# Designing a minibinder against a DUF4258 domain-containing protein

The target was a bacterial DUF4258 domain-containing protein.

Target sequence: MSGGEAQGERRLRITEAHLHPHLRTRMHQRGLTLEEIERVMNEGWEAPDAKPGTWGRVLVFPYGREWEGQYFEEKEVRVYYKLTPEGIVLLTAIARYGKGFLRREE

Starting binder sequence: GPPVTDNEVDYIISQGDPEAAISLLRRMAEQGEKERARKFIEERLKFDKEVMGYTDEEVERLRKIFYDVVDSQ

This is the structural model for those sequences.
């Protein structure tokens, strides 16, 4: 028996094609990467503040470094999206830097 | 209070909560930055219409609310 864990979990792959132009042009200035957004979509929990007809997910990351010259322990990323017949469209995303961000309680 | 940063403006443009936008607009107007506030309003309403699918009626209702905030300062 090979000793490996199962490798075949299904994951969303997030590319620039999934990003609404509004978000795509603002990712750098908001400190966001496709890798972070992909993790939010796959590993995050429901963000309750999404507008009707859209959905949201949120994940809190360890950060432990500087953003704009100031040290922060954590980074919270929220991603808002909609579903279309052509697939998922990521409408916008918000990064906040700080500490003690709430996580899913359960 | 502290100046409104461009980073805050960029984040609030795409946040759907009108109350956050109103709070930011009030701060800009109080700090004498009414032209910056008016540019923010139009950019936010463009986002609401083009990205979030707001109707023209909804956009015009929000426009009146937002400009009243800026012009009341």
């Amino acid at each position: 028996m090979s000793g490996g864990e199962a490798q075949g979990e299904r994951r969303l792959r997030i590319t620039e094609a999934h990003l609404h132009p509004h978000l795509r042009t603002r990712m750098h200035q908001r400190g966001l990467t496709l890798e972070e957004i992909e993790r939010v979509m796959n590993e995050g929990w429901e963000a309750p503040d999404a507008k009707p007809g859209t959905w949201g997910r949120v994940l809190v990351f360890p950060y432990g470094r500087e953003w704009e010259g100031q040290y922060f322990e954590e980074k919270e990323v929220r991603v808002y999206y909609k579903l279309t017949p052509e697939g998922i469209v990521l409408l916008t995303a918000i990064a906040r830097y700080g500490k003690g961000f709430l996580r899913r309680e359960e | 209070g502290p100046p409104v940063t461009d980073n805050e403006v960029d984040y609030i443009i795409s946040q759907g909560d009108p109350e956050a936008a109103i709070s930011l607009l009030r701060r800009m107007a109080e700090q004498g930055e009414k032209e910056r506030a008016r540019k923010f309003i139009e950019e936010r309403l463009k986002f609401d219409k083009e990205v979030m699918g707001y109707t023209d009626e909804e956009v015009e209702r929000l426009r009146k609310i937002f400009y009243d905030v800026v012009d009341s300062q």

All structures and changes in binding described here were estimated by computation, and none was tested in an experiment.

## Binder helices 1 and 3 against the target's strands

Round 1 changed S to T at position 14, in the binder's first helix, and the modelled interaction became much stronger. The starting design could not be placed reliably on the target, whereas T14 now rested against target T92 and formed a backbone hydrogen bond with target K51. Threonine adds a methyl group to serine, which may have improved the fit against the strand. This variant became the reference, the design on which further replacements were built and judged.

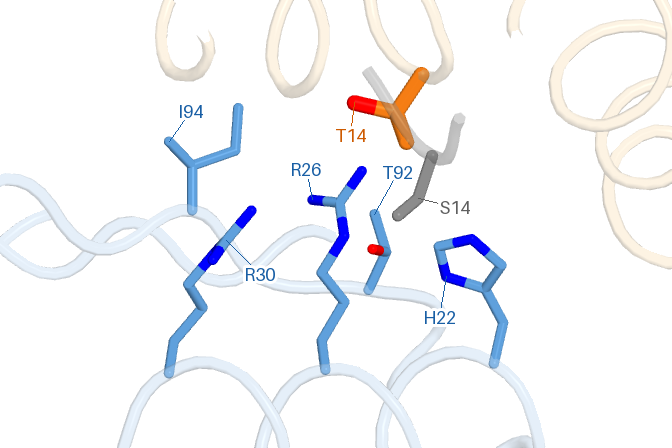
S to T at position 14, with the old side chain in gray, the new one in orange, and target H22, R26, R30, T92 and I94 in blue. Throughout, dashed lines are the polar contacts of just the one model drawn; the text follows the consensus of the predictions, so the two can differ.

In round 2, V to I at position 51, in the third helix, made the modelled interaction much weaker. Binder V51 had nestled against target H22 and L91, but the isoleucine variant had no dependable binding arrangement. Both side chains are branched and nonpolar, so the extra carbon may simply have lacked room.

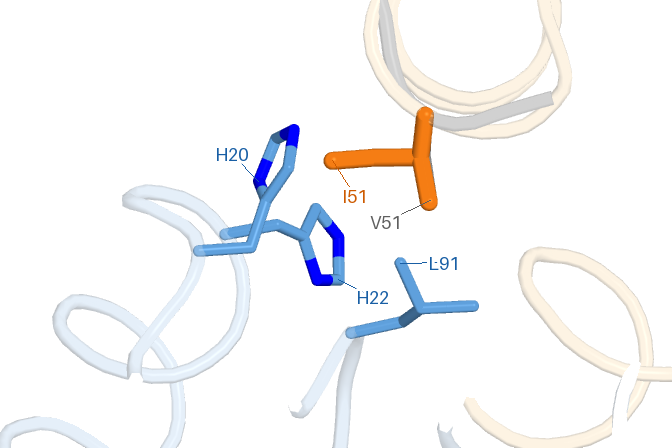
V to I at position 51, overlaid on the reference pose, with target H20, H22 and L91.

Round 3 tried Q to M at position 15, in the first helix, and the predicted interaction weakened sharply. Q15 had leaned on target Y80; methionine kept that contact and also reached target A50. The added packing did not explain the result, though losing glutamine's polar amide may have mattered.

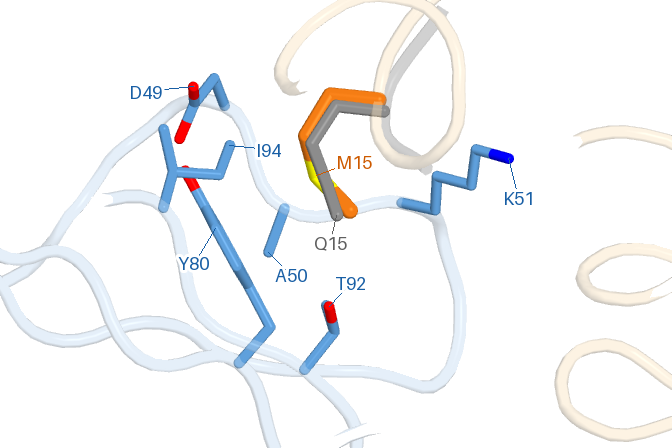
Q to M at position 15, with target D49, A50, K51 and Y80.

## The binder residues facing target D49, K51 and Y80

Round 4 combined Y to R at position 11 with F to L at position 47, giving a far weaker modelled interaction. In the first helix, Y11 had hydrogen-bonded to target D49 and lain against both D49 and I94. In the third, F47 had touched target H22 and T92. With both rings gone, the binder's placement became uncertain, and the loss could not be assigned to either replacement alone.

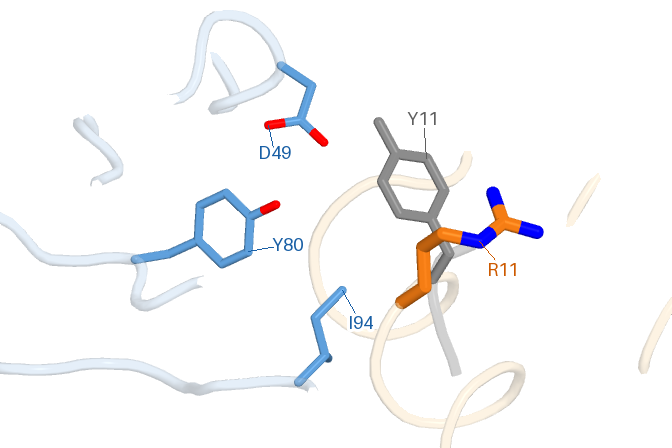
Y to R at position 11, with target D49, Y80 and I94.

With Y to W at position 11, in round 5, the predicted interaction was much weaker than the reference's. Tyrosine's contacts with target D49 and I94 gave way to a poorly defined complex. Tryptophan is aromatic too, but it is bulkier and lacks the hydroxyl, suggesting that a ring alone was not enough here.

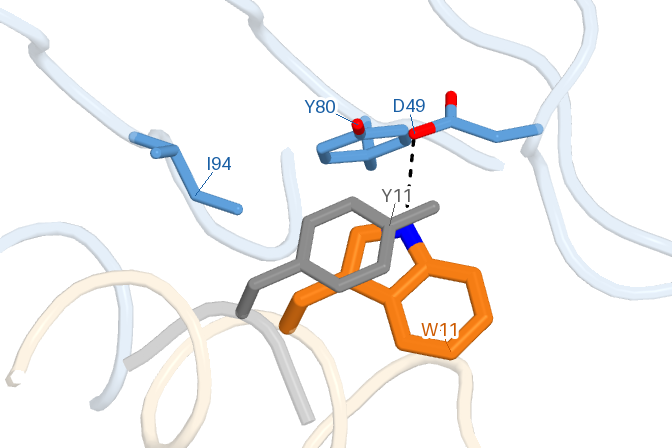
Y to W at position 11, beside target D49, Y80 and I94.

Round 6 introduced R to H at position 44, in the third helix, and greatly weakened the modelled interaction. Binder R44 had sat near target K51, another positive charge, so a mostly neutral histidine might have been expected to ease repulsion. Instead, no reliable pose emerged. The contacts offered no explanation.

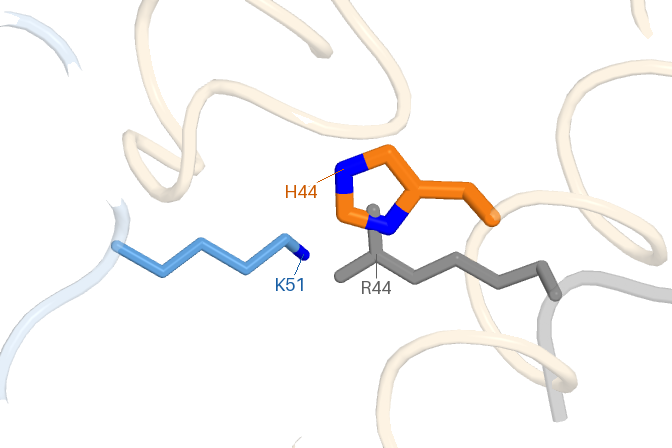
R to H at position 44, with target K51.

The replacement in round 7 was Y to N at position 11, which left the modelled interaction far weaker. N11 still touched target I94, but lost both the hydrogen bond and the packing with target D49. Binder D10 also lost its backbone hydrogen bond to target R26. Asparagine can form hydrogen bonds, yet it was probably too short to span the surface that tyrosine had covered.

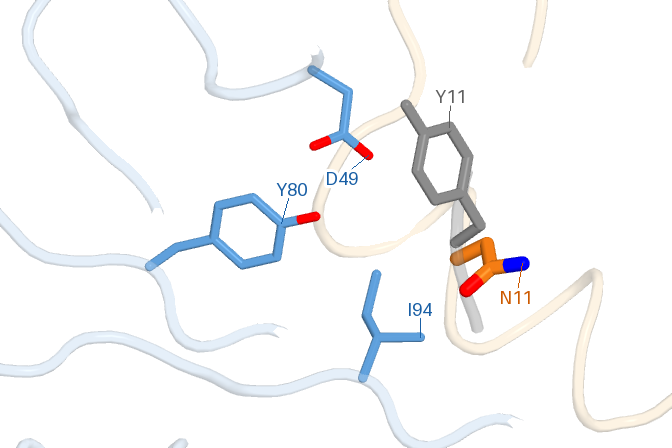
Y to N at position 11, shown with target D49, Y80 and I94.

In round 8, Q to E at position 15 produced a much weaker predicted interaction. Glutamine had rested on target Y80, while the glutamate variant could not be positioned with confidence. The two side chains have nearly the same shape, so, as with methionine, loss of the amide was a plausible cause. A new negative charge near target D49 may have added to the cost.

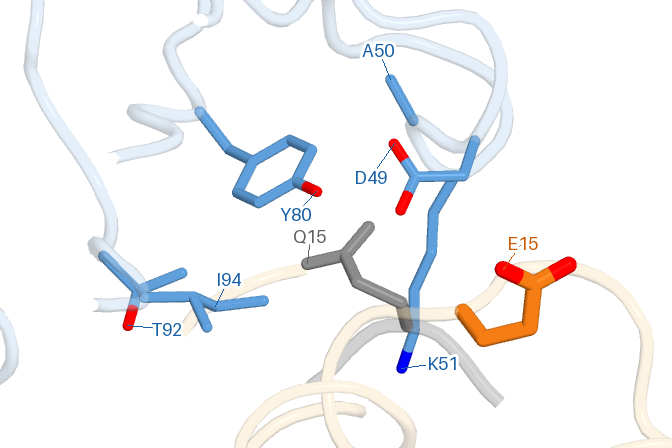
Q to E at position 15, with target D49, A50, K51 and Y80.

## Binder helix 1 beside target T92, R26 and R30

Round 9 changed T to Y at position 14, and the modelled interaction got much weaker. Threonine had fitted against target T92 and made a backbone hydrogen bond to target K51; with tyrosine, the docking was uncertain. A large, rigid ring was probably hard to accommodate so close to the strand.

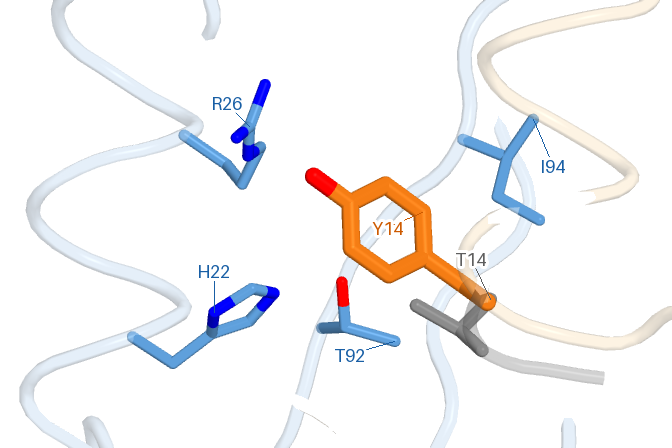
T to Y at position 14, with target H22, R26, T92 and I94.

Round 10 tested T to Q at position 14, which weakened the predicted interaction, though less severely. Q14 kept the backbone bond to target K51, hydrogen-bonded to target H22 and T92, and lay against target R26, T92 and I94. Elsewhere, binder D10 traded its backbone hydrogen bond with target R26 for a salt bridge, and binder Y11 lost its packing against target D49. The longer side chain may have gained its contacts at the expense of its neighbours' fit, and T14 stayed in the reference.

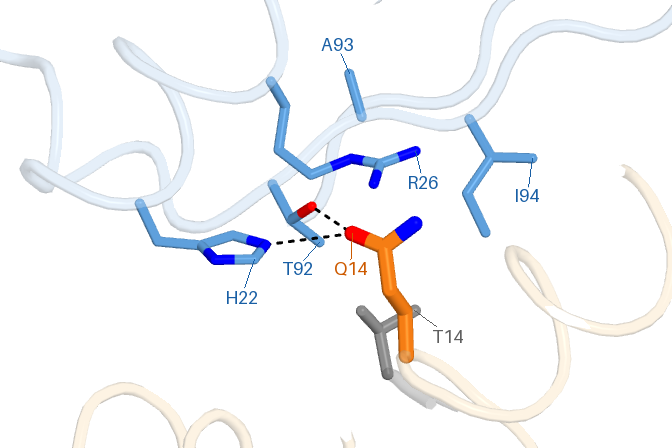
T to Q at position 14, with target H22, R26, T92, A93 and I94.

In round 11, D to Y at position 10, in the first helix, made the modelled interaction far weaker. D10 had formed a salt bridge with target R30, while also touching target R26 and making a backbone hydrogen bond to it. The tyrosine variant had no clear placement. A bulky neutral ring was likely a poor substitute for a carboxylate beside two arginines.

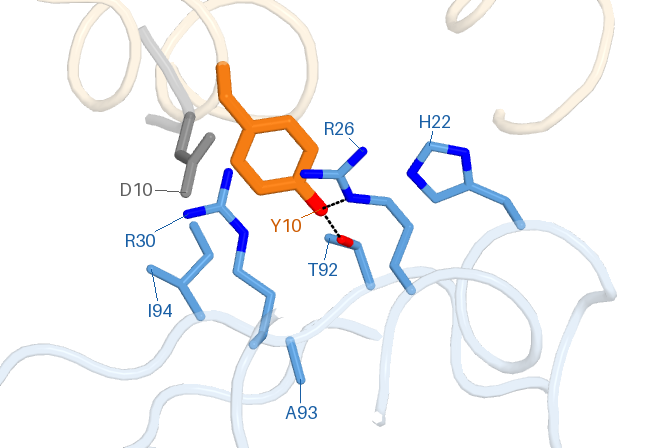
D to Y at position 10, with target H22, R26, R30 and I94.

## The target's loops at H20, D49 and K51

Round 12 paired Y to R at position 11 with E to P at position 50, and the predicted interaction weakened greatly. Binder Y11 had engaged target D49 and I94, and binder E50 had made a backbone hydrogen bond to target H20. No trustworthy arrangement remained. Proline lacks a backbone amide hydrogen and may have distorted the third helix, but its effect could not be separated from the loss of tyrosine.

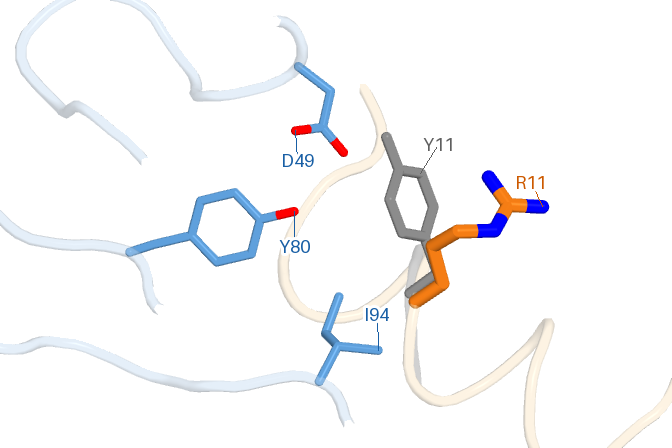
Y to R at position 11, overlaid on the reference pose, with target D49, Y80 and I94.

Two third-helix replacements, D to W at position 48 and E to T at position 50, gave a much weaker modelled interaction in round 13. D48 had only grazed target K51, while E50 had provided the backbone bond to target H20. The variant's pose was uncertain. Added bulk, lost negative charge or threonine's lower preference for helices could each have contributed.

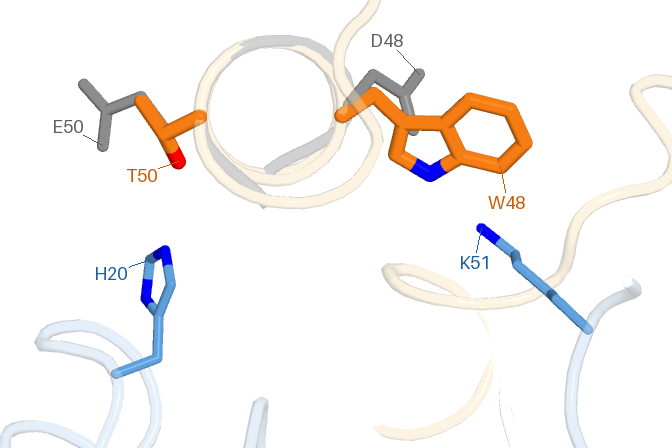
D to W at position 48 and E to T at position 50, overlaid on the reference pose, with target H20 and K51.

## The beginning of binder helix 1 and the target's arginines

Round 14 changed N to D at position 7, leaving the predicted interaction far weaker. N7 had made only glancing contact with target A95 and R96, yet the aspartate variant could not be docked reliably. An acid near an arginine might have looked attractive, and these light contacts did not account for so large a loss.

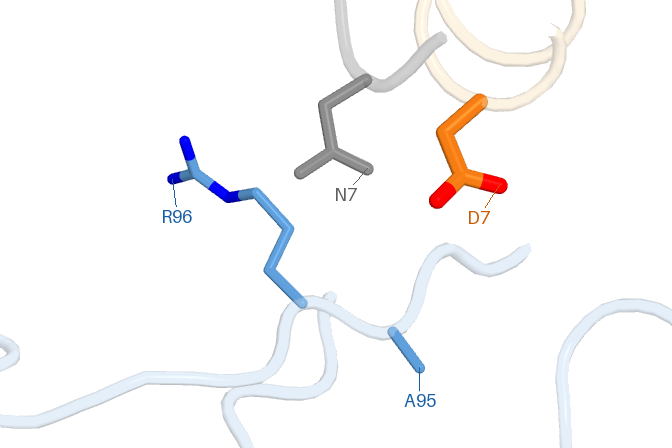
N to D at position 7, with target A95 and R96.

After D to R at position 10, in round 15, the modelled interaction was much weaker. Aspartate's contacts with target R26 and R30 were not replaced by any well-defined interface. Reversing the charge would have put a binder arginine beside two target arginines, making repulsion a likely contributor.

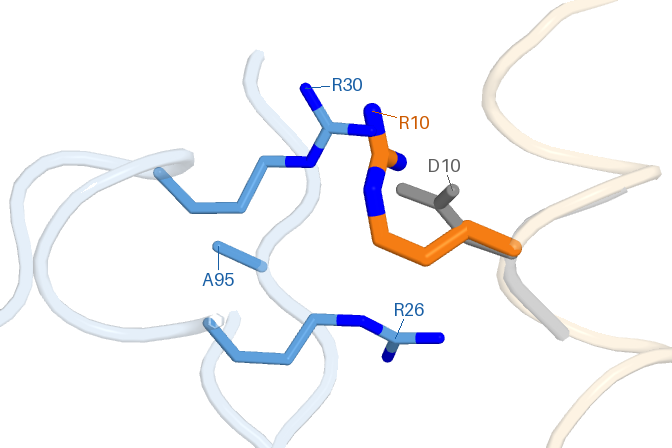
D to R at position 10, overlaid on the reference pose, with target R26, R30 and A95.

Round 16 tried D to I at position 10, and the predicted interaction weakened steeply. Isoleucine could not supply the salt bridge to target R30, and the binder's position was again unresolved. Aromatic, positive and aliphatic replacements had all fared poorly here, pointing to the loss of the small acidic side chain as their shared problem.

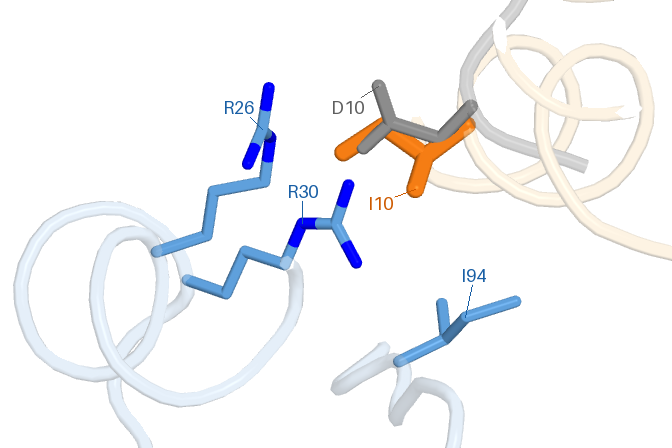
D to I at position 10, with target R26, R30 and I94.

## The target's loop at T54 and the body of the binder

Round 17 combined D to E at position 17 with M to F at position 52, and the modelled interaction got stronger. Position 17, in a binder loop, had no persistent contact with the target before or after. In the third helix, F52 lay against target K51 and T54, as methionine had, perhaps offering them a broader and more rigid surface.

Contacts also shifted elsewhere. Binder D6 gained packing and a salt bridge with target R30, and binder N7 came to rest against target I94. The backbone hydrogen bonds from binder D10 to target R26 and from binder T14 to target K51 disappeared, as did binder F47's contact with target T92. Neither replacement could be credited alone, and both joined T14 in the new reference.

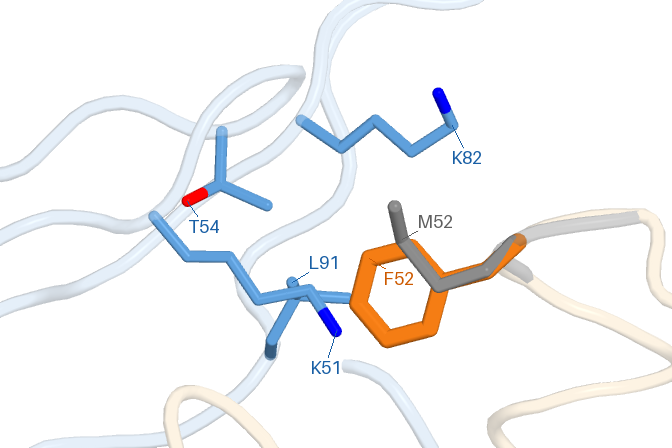
M to F at position 52, with the earlier binder overlaid on the new pose beside target K51, T54, K82 and L91.

In round 18, L to A at position 25, in the second helix, strengthened the modelled interaction. Neither residue made lasting contact with the target. At the interface, binder Y11's hydrogen bond with target D49 moved to that residue's backbone. Alanine may have let the binder's helices settle differently, but the contacts did not establish a cause. The replacement was kept.

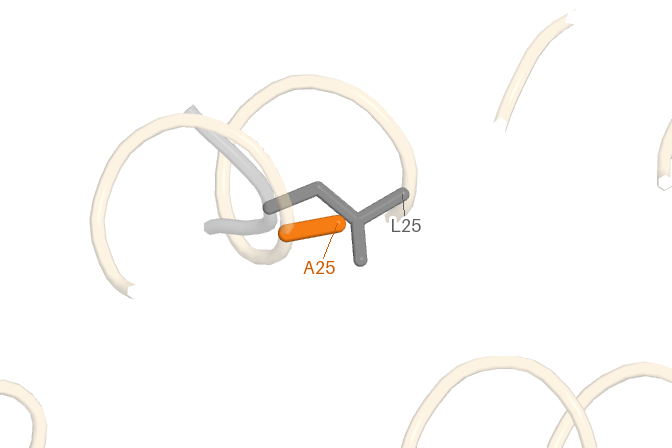
L to A at position 25, with no target residue near enough to be drawn.

## The interface as a whole

The best design came from round 18 and carried T14, E17, A25 and F52. Its modelled interaction was much stronger than that of the starting design, and its interface was predicted with confidence.

Final binder sequence: GPPVTDNEVDYIITQGEPEAAISLARRMAEQGEKERARKFIEERLKFDKEVFGYTDEEVERLRKIFYDVVDSQ

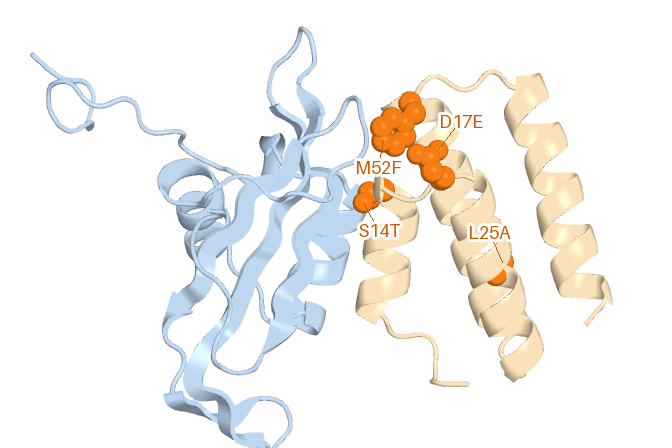
The final complex, with the target in pale blue, the binder in pale orange, and side chains that differ from the start as orange spheres.

In this model, the binder's first helix carried much of the interface. D6 and D10 formed salt bridges with target R30, and D10 also paired with target R26. N7 hydrogen-bonded to the backbone of target A95, Y11 lay across target D49, Y80 and I94, I13 met target H22, and T14 sat against target L91 and T92. Q15 touched target Y80 and hydrogen-bonded to target T54 and the backbone of target K51. From the third helix, E43 paired with target R26, F47 covered target H20, H22 and L91, V51 engaged target K82 and L91, and F52 rested on target K51 and T54.

The predictions therefore favored a binder with an acid at position 10, tyrosine at 11, a compact threonine at 14, neutral amides at 7 and 15, and valine over isoleucine at 51. They also favored keeping R44 and having alanine at 25, for reasons the contacts left open. Support for phenylalanine at 47 and 52, and glutamate at 17, came only from paired replacements. The predictions disfavored removing the charge that faced the target's arginines, turning the amides into acids, and enlarging the side chains at 11, 14 or 51.